The target was a HAD family phosphatase from an Acidobacteriota bacterium, possibly a single domain of it: MPLSGVVFDFDGVLADSEPLHLRAFQQALAPCHITLAANDYYERYLGFDDVGVFRAVARDGRWELTEATLAELVTVKGKRFDELAKQGAALFPGAADAVRRIAGWVPVAIASGALRAEIETLLSTTGLRRHFKTVVASGDTPRSKPSPDPYARAVDLLRPFTATAGLDPDGCFVAIEDSNWGIESALAAGLRCIGIAHTYPAETLRDAHLVLPSIDRLDIEQARQACEDP

The starting binder was a nanobody, numbered here sequentially along its chain: QVQLQESGGGLVQAGGSLRLSCTYSGQTDDILKFGWFRQAPGKERETVATIYASSGYTQYADAVKGRFTISRDNAKDTVYLEMNSLKPEDTAVYYCASRSWSWPPGDFDNWGQGTQVTVSS

This is the structural model for those sequences.
């Protein structure tokens, strides 16, 4: 099936941002005297959006979390993340080049559980925004990953650009993911999927059509290969 | 929650065929995927095949590729496992299961009671 587009996950694929998210959560929770250990974050909370992390941490720590406090924590976390991102947010090595190479052949989008502001800030500061036809962020769909909704929306938004570029709008779309939950979301939406072993060991990504050790190994050949497997 | 009921198990000779059915009902709108699993005596339960509810994308364990087919009839609220070229090693209790989109994601969260498949040599 001919390649018609690529949809990138953001955190853990393009952005080496999970350490910054963790730090921002820790800073937001510090006035509450709540400790969020890195191990717990990566093992228990990584798949949640910001609201979900605070709720899960409160539930696991058995402290009362009012809606007003939750809203304040989300705002404070967002502010801390923006400050940290301006000081040192980074793309993974080779991520910018991979996006530029792929975008030269097919339309590209992002489908992410991150907040739009977080995504747009990093893309703006790194000069990548212009390569993406669309961004599907937290809150843009009724359900988040592993639901098919984010990837299905991204493909729908890419189809007009595929047609304009002379590509098959009903052709093969490939997701680039670092987690099993993201892979499930992509497969549930009917995309082919390449796993990138940035966050988890490669063997945990075996449901993907192809697994790469890092984003710098991604080129158009790998995306086309993912479309050829039965 | 989701209710799952298997049928179609039985005794079959090696090289034979069998079709298992799994009828599902209840709160089915948020199902991500269905799966067939099996557990042989003295062994751990293993994945046989899965199918994504929205896309129909299927995955198979290596041991059954080319012999087993998972499929779904959405009009009948039924998932099938068509088993061909059966081997004595396929003897097990077969379970149907479903997994929801709910966060946090867990393993398959609804299970049927199981149906025995016995392949005689």
């Amino acid at each position: 099936m001919p390649l018609s587009g690529v949809v990138f996950d953001f955190d853990g694929v393009l952005a080496d941002s999970e350490p910054l998210h963790l730090r921002a959560f820790q800073q937001a929770l510090a006035p509450c005297h709540i400790t969020l250990a890195a191990n717990d974050y990566y093992e228990r909370y990584l798949g949640f959006d910001d609201v979900g992390v605070f709720r899960a941490v409160a539930r696991d720590g058995r402290w009362e979390l009012t809606e007003a406090t939750l809203a304040e924590l989300v705002t404070v976390k967002g502010k801390r993340f923006d400050e940290l991102a301006k000081q040192g947010a980074a793309l993974f090595p080779g991520a910018a080049d991979a996006v530029r190479r792929i975008a030269g052949w097919v339309p590209v989008a992002i489908a992410s559980g991150a907040l739009r502001a977080e995504i747009e800030t990093l893309l703006s500061t790194t000069g990548l925004r212009r390569h993406f036809k669309t961004v599907v962020a937290s809150g843009d769909t009724p359900r988040s990953k592993p639901s098919p909704d984010p990837y299905a929306r991204a493909v729908d938004l890419l189809r007009p650009f595929t047609a304009t570029a002379g590509l098959d709008p009903d052709g093969c779309f490939v997701a680039i993911e670092d987690s099993n939950w993201g892979i499930e979301s992509a497969l549930a939406a009917g995309l082919r999927c390449i796993g990138i072993a940035h966050t988890y060991p490669a063997e945990t990504l075996r449901d993907a059509h192809l697994v790469l050790p890092s984003i710098d190994r991604l080129d158009i050949e790998q995306a086309r290969q993912a479309c050829e497997d039965p | 929650q989701v209710q799952l009921q298997e049928s179609g198990g039985g005794l079959v000779q090696a090289g034979g065929s069998l079709r298992l059915s799994c009828t599902y009902s209840g709160q089915t709108d948020d199902i991500l995927k269905f799966g067939w699993f099996r557990q042989a005596p003295g062994k751990e339960r293993e994945t046989v095949a899965t199918i994504y509810a929205s896309s129909g994308y299927t995955q198979y364990a290596d041991a059954v590729k080319g012999r087993f087919t998972i499929s779904r009839d959405n009009a009948k609220d039924t998932v099938y496992l068509e088993m061909n070229s059966l081997k004595p090693e396929d003897t097990a209790v077969y379970y149907c299961a479903s997994r929801s989109w709910s966060w946090p994601p867990g393993d398959f969260d609804n299970w049927g009671q199981g149906t025995q498949v016995t392949v005689s040599s």

The site on the target combined helical residues, including W181, E184, L187 and A188, with loops around F48, R143 to S147, D207 and H209. Every structure and binding change that follows came from a computational model, and none was observed in an experiment.

At the start, the binder's K33 and R99 formed salt bridges with the target's E184, while L32 and Y52 packed against it. In CDR2, S55, Y57 and Q59 made hydrogen bonds to the target, and in CDR3, W101, W103 and P105 lay on its surface. Each mutant carried binder substitutions and was compared with the incumbent, the best design up to that point.

## Mutant 1: CDR1

With L32K, predicted affinity was far lower. The leucine had rested against the target's P146 and E184, whereas the lysine mutant had no reliable binding pose. A positive charge near a glutamate might seem attractive, but this spot probably needed leucine's compact, nonpolar surface more.

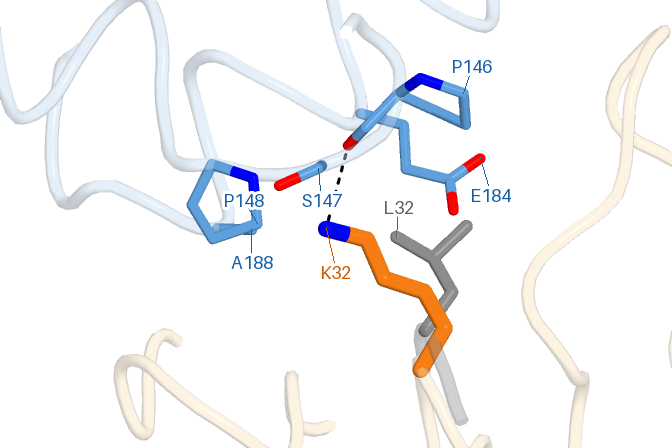
Binder substitution L32K near target P146 and E184, with the old side chain gray, the new one orange and target residues blue. The close-ups each come from a single predicted structure, whose polar contacts are dashed; a bond that most other predictions lack is treated as absent in the text.

## Mutant 2: CDR3

The combination of R99M, W101T and P104L was predicted to bind far worse. Methionine could not replace the salt bridge to E184, and threonine offered little of the surface that tryptophan had laid on the target's R143, S147 and P148. P104 had no stable contact to lose. With no dependable pose, the blame could not be divided.

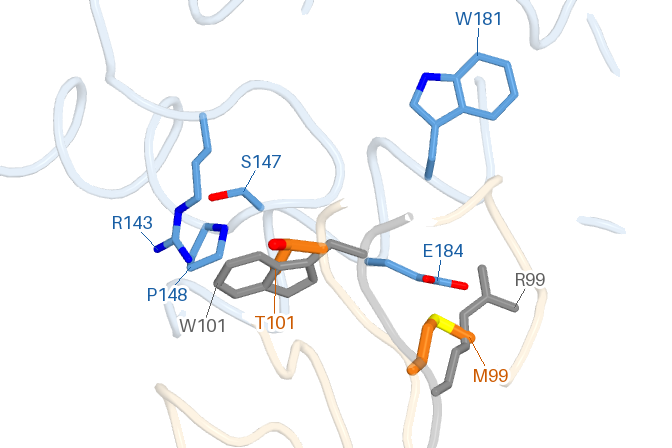
W101T and R99M, shown with target R143, S147, P148 and E184.

## Mutant 3: CDR1 and CDR3

Pairing L32S with R99K was predicted to be severely damaging, and the model could not place the binder convincingly. Lysine preserved the charge that had paired with E184, so I would suspect the small, polar serine, which removed leucine's packing surface. Neither substitution was tested alone, however.

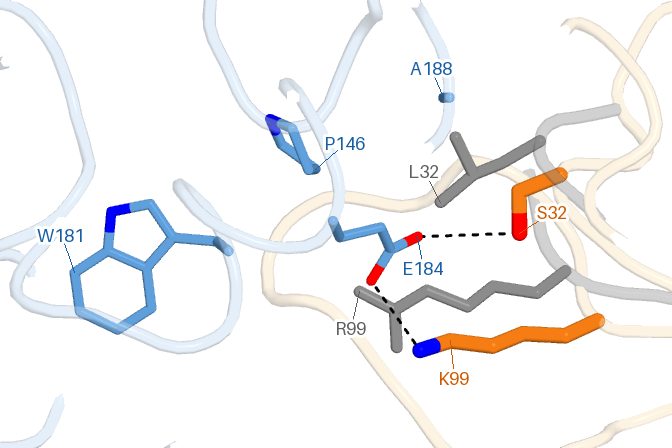
L32S and R99K beside target P146, W181 and E184.

## Mutant 4: CDR1 and CDR3

K33I with P104L gave much lower predicted affinity, again without a trustworthy pose. Isoleucine could not supply K33's salt bridge to the target's E184, a plausible cause. Yet replacing P104 could also have altered the shape of CDR3, even without removing a lasting contact.

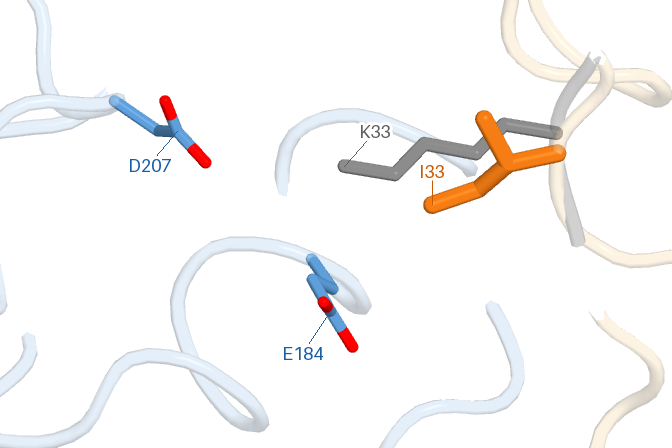
K33I, with target E184 and D207.

## Mutant 5: CDR3

Together, W103I, P105G and F108Y were predicted to be advantageous, and this mutant became the incumbent. W103 had packed against the target's G47 and F48, but isoleucine found no regular partner. P105 had leaned on W181, while glycine only brushed E43, R44 and W181. Neither residue at 108 held a contact. These contacts did not explain the gain, although the loop may have settled differently.

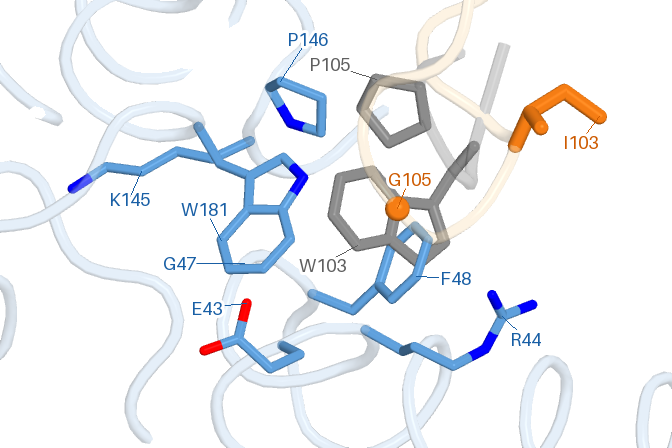
W103I and P105G near target R44, G47, F48 and W181.

## Mutant 6: CDR2 and CDR3

S54H, Y57W and S102R lowered predicted affinity. Histidine packed on the target's P148, which serine had only grazed, and P104 gained contacts with G47 and P146. However, W57 kept tyrosine's packing on L187 and H209 without its hydrogen bond to H209, and R102 lacked serine's backbone hydrogen bond to the target's R59. Those polar losses may have outweighed the added packing.

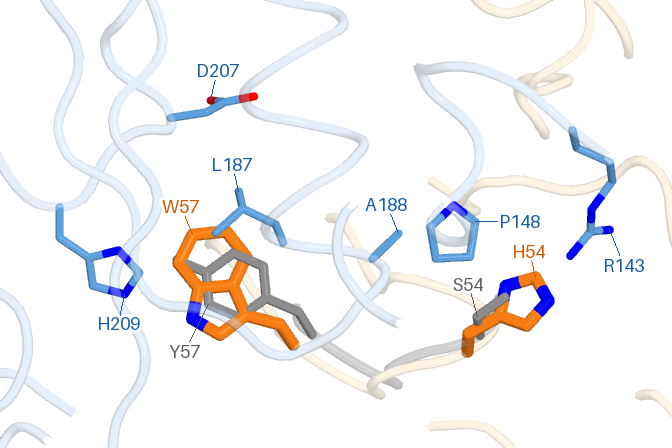
Y57W and S54H, with target P148, L187 and H209.

## Mutant 7: CDR2 and CDR3

The mutant carrying S54L and I103V was predicted to bind worse. Leucine reached the target's P148 more fully than serine had, valine skimmed F48 and R59, and the binder's G105 gained a backbone hydrogen bond with R44. The contacts offered no clear reason for the decline, though they showed that touching more of the target need not help.

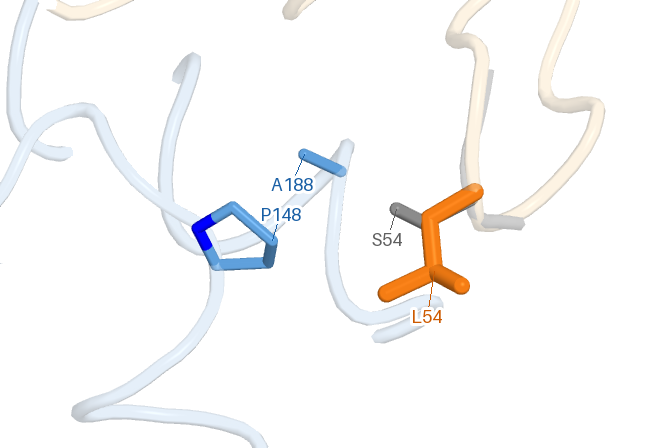
S54L beside target P148 and A188.

## Mutant 8: CDR1 and CDR2

For L32K, S54I and Q59N, predicted affinity fell sharply, and no reliable pose emerged. The binder's S54 and Q59 had made only glancing contacts in the incumbent, whereas L32 packed against P146 and E184. L32K alone had already been enough to unsettle the starting design, so we learned little about its companions.

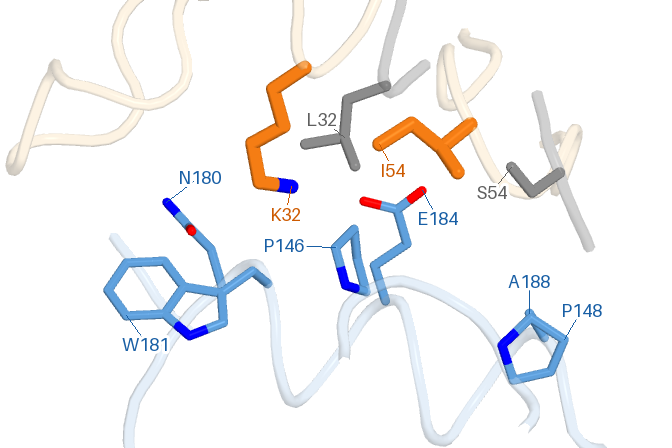
L32K and S54I, shown with target P146, P148, E184 and A188.

## Mutant 9: CDR1 and CDR2

D29Y, L32F and S55Y were predicted to be highly damaging as a set, leaving the pose uncertain. D29's backbone had hydrogen-bonded to the target's R143. S55 had sat against A188, hydrogen-bonding to its backbone and that of L187. Such a close approach may have left no room for tyrosine, though the other new rings could also have interfered.

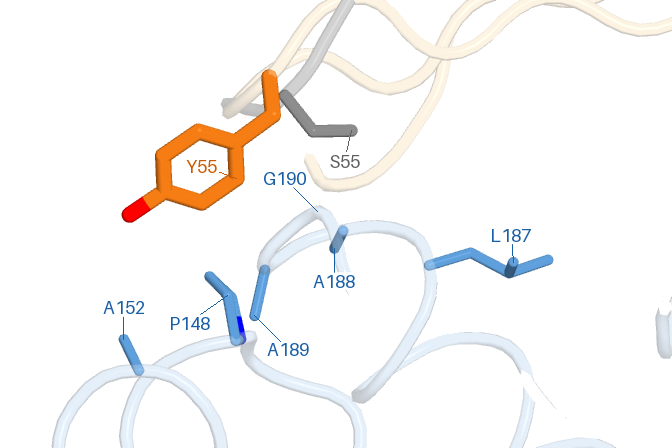
S55Y laid onto the earlier design's pose, near target L187, A188 and G190.

## Mutant 10: CDR3

With S102H and D107E, predicted affinity was higher, and both were carried forward. Histidine retained serine's backbone hydrogen bond to the target's R59. D107 had lacked a stable partner, but E107 formed a salt bridge with R44, whose backbone also bonded to that of G105. Glutamate's extra methylene plausibly brought the charge within reach, although the pair was not separated.

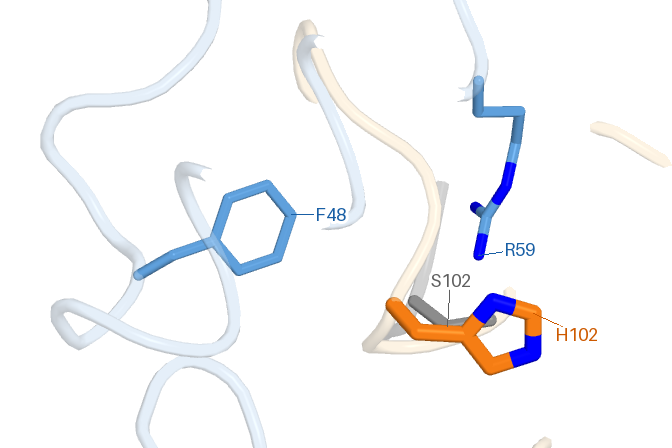
S102H next to target F48 and R59.

## Mutant 11: CDR3

R99K, W101S and P104W yielded a design predicted to bind worse. Lysine still paired with E184, but serine touched only S147, where tryptophan had also covered R143 and P146. W104 abandoned proline's contacts with the target's R44, Y45 and A56 for K145 and P146. The binder's D30 gained a salt bridge to R143, while the bonds to target R44 and R59 disappeared, suggesting an unprofitable shift of the loop.

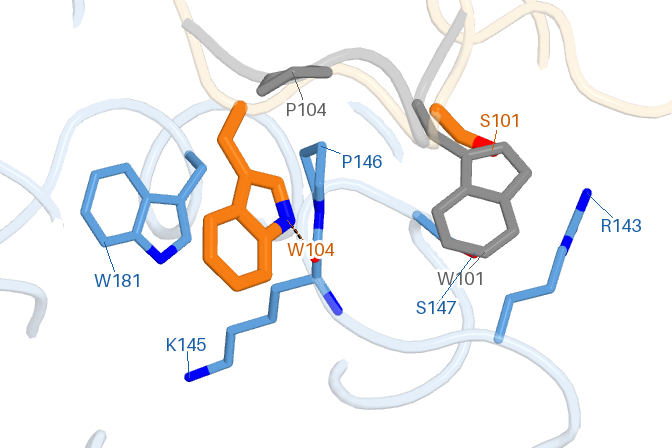
P104W and W101S near target R143, K145, P146 and S147, with the old binder laid onto the new pose.

## Mutant 12: CDR3

H102G on its own was predicted to bind far worse. The backbone hydrogen bond to the target's R59 vanished, along with the bonds from G105 and E107 to R44. Glycine has the backbone atoms to make that first bond, so its flexibility was the likelier problem, perhaps loosening the whole loop.

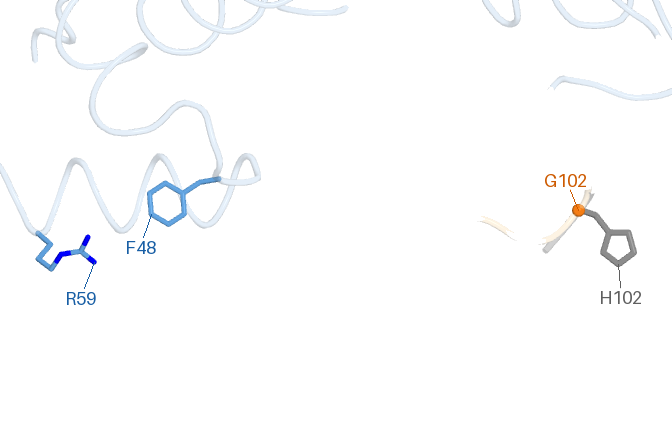
H102G, with target F48 and R59.

## Mutant 13: CDR1 and CDR2

Combining L32F and Y52K made predicted affinity much lower, and the binder had no convincing placement. Y52 had spread its ring across the target's E184, L187 and A188, a surface that lysine would cover poorly. Phenylalanine may also have been too bulky for leucine's place beside P146.

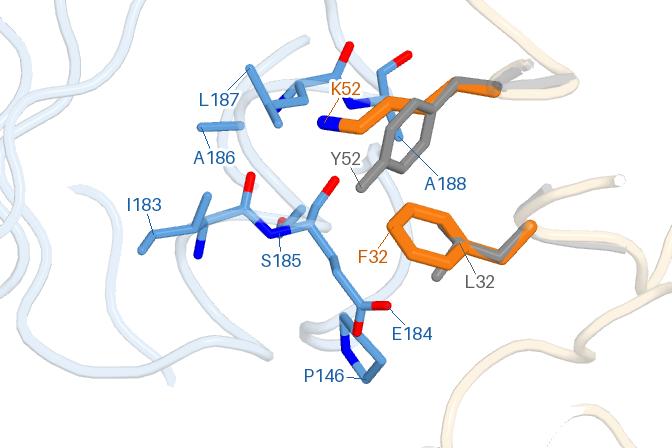
L32F and Y52K laid onto the earlier design's pose, near target P146, E184, L187 and A188.

## Mutant 14: CDR2 and CDR3

Y52F with G105Y was predicted to be tolerated, with essentially no change, so the incumbent stayed. Phenylalanine preserved tyrosine's packing, suggesting that the ring mattered more than the hydroxyl. Y105 exchanged glycine's backbone bond to R44 for packing on N180, W181 and E184 and a hydrogen bond to D207. Some packing by R99, W101 and P104 was lost, perhaps offsetting that gain.

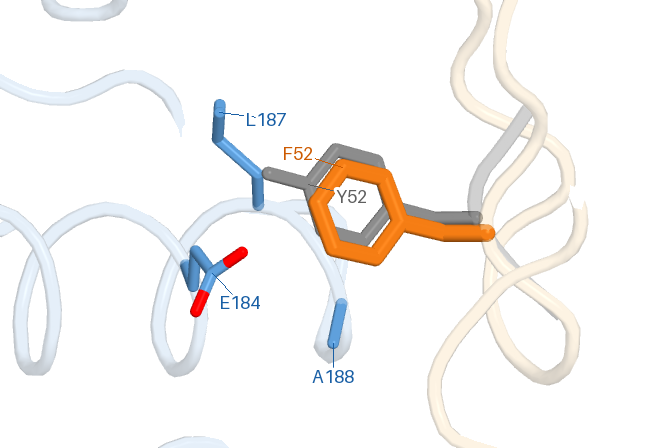
Y52F against target E184, L187 and A188.

## Mutant 15: all three CDRs

The trio D29R, S55W and P104D was predicted to be severely damaging, with no dependable pose. It reversed a charge near the target's R143, put a large ring into serine's close fit against A188, and replaced a packing proline with an acid. Crowding at 55 would fit the earlier tyrosine mutant too, but neither isolated that position.

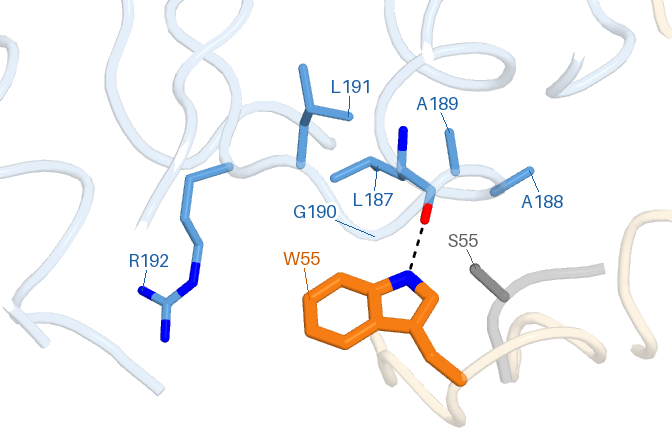
S55W near target L187, A188, A189 and G190.

## Mutant 16: CDR3

G105P was predicted to bind better and became the incumbent, restoring the starting residue. Proline gave up glycine's backbone bond to R44 and packed on the target's N180, W181 and E184. H102's bond to the target's R59 and some packing by R99 and P104 also went. Proline's snug fit and rigidity probably more than compensated, which suggested that mutant 5 had gained despite its glycine.

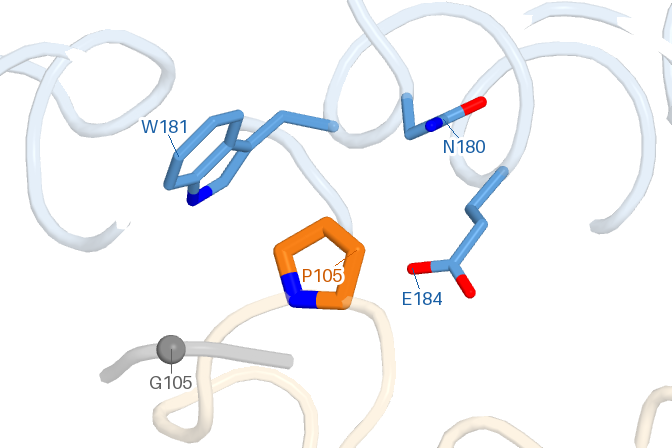
G105P with target N180, W181 and E184, the old binder laid onto the new pose.

## Mutant 17: CDR3

H102S with I103R left predicted affinity about the same, and neither was kept. Both old residues had only brushed the target. Serine restored the backbone hydrogen bond to the target's R59, while R103 packed against that same arginine, bringing like charges close. Attraction and repulsion may have cancelled.

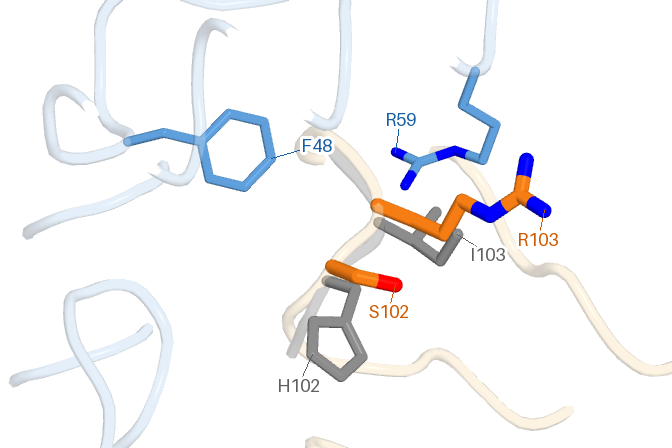
I103R and H102S beside target F48 and R59.

## What the predictions favored

The best design overall was mutant 16: QVQLQESGGGLVQAGGSLRLSCTYSGQTDDILKFGWFRQAPGKERETVATIYASSGYTQYADAVKGRFTISRDNAKDTVYLEMNSLKPEDTAVYYCASRSWHIPPGEYDNWGQGTQVTVSS

It differed from the start by S102H, W103I, D107E and F108Y, had a confidently modelled interface, and was predicted to bind far better.

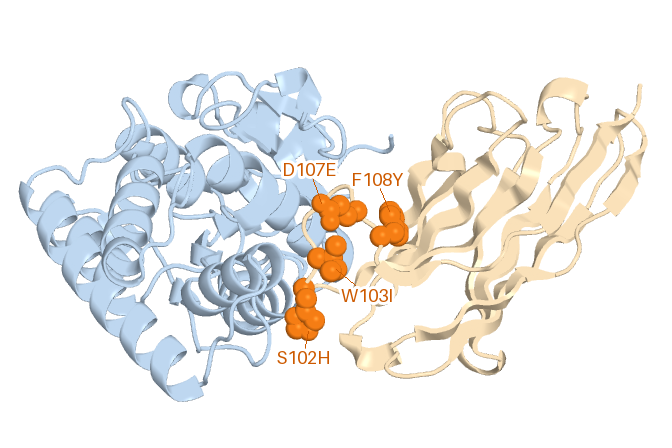
The whole final complex, with the target pale blue, the binder pale orange and side chains that differ from the start as orange spheres.

The predictions favored surrounding the target's E184 with positive side chains at binder positions 33 and 99, leucine at 32 and an aromatic ring at 52. Nearby, they favored a small serine at 55 against the L187 and A188 backbone, and tyrosine at 57 bonding to H209. In CDR3, the preferred arrangement had tryptophan at 101 over R143, P146 and S147, prolines at 104 and 105 against R44 and W181 respectively, and glutamate at 107 pairing with R44.

The clearest things to avoid, each tested alone, were lysine at 32 and glycine at 102. Evidence from combined substitutions also argued against other replacements for L32, larger residues at 54 and 55, and removing the positive charges that met E184.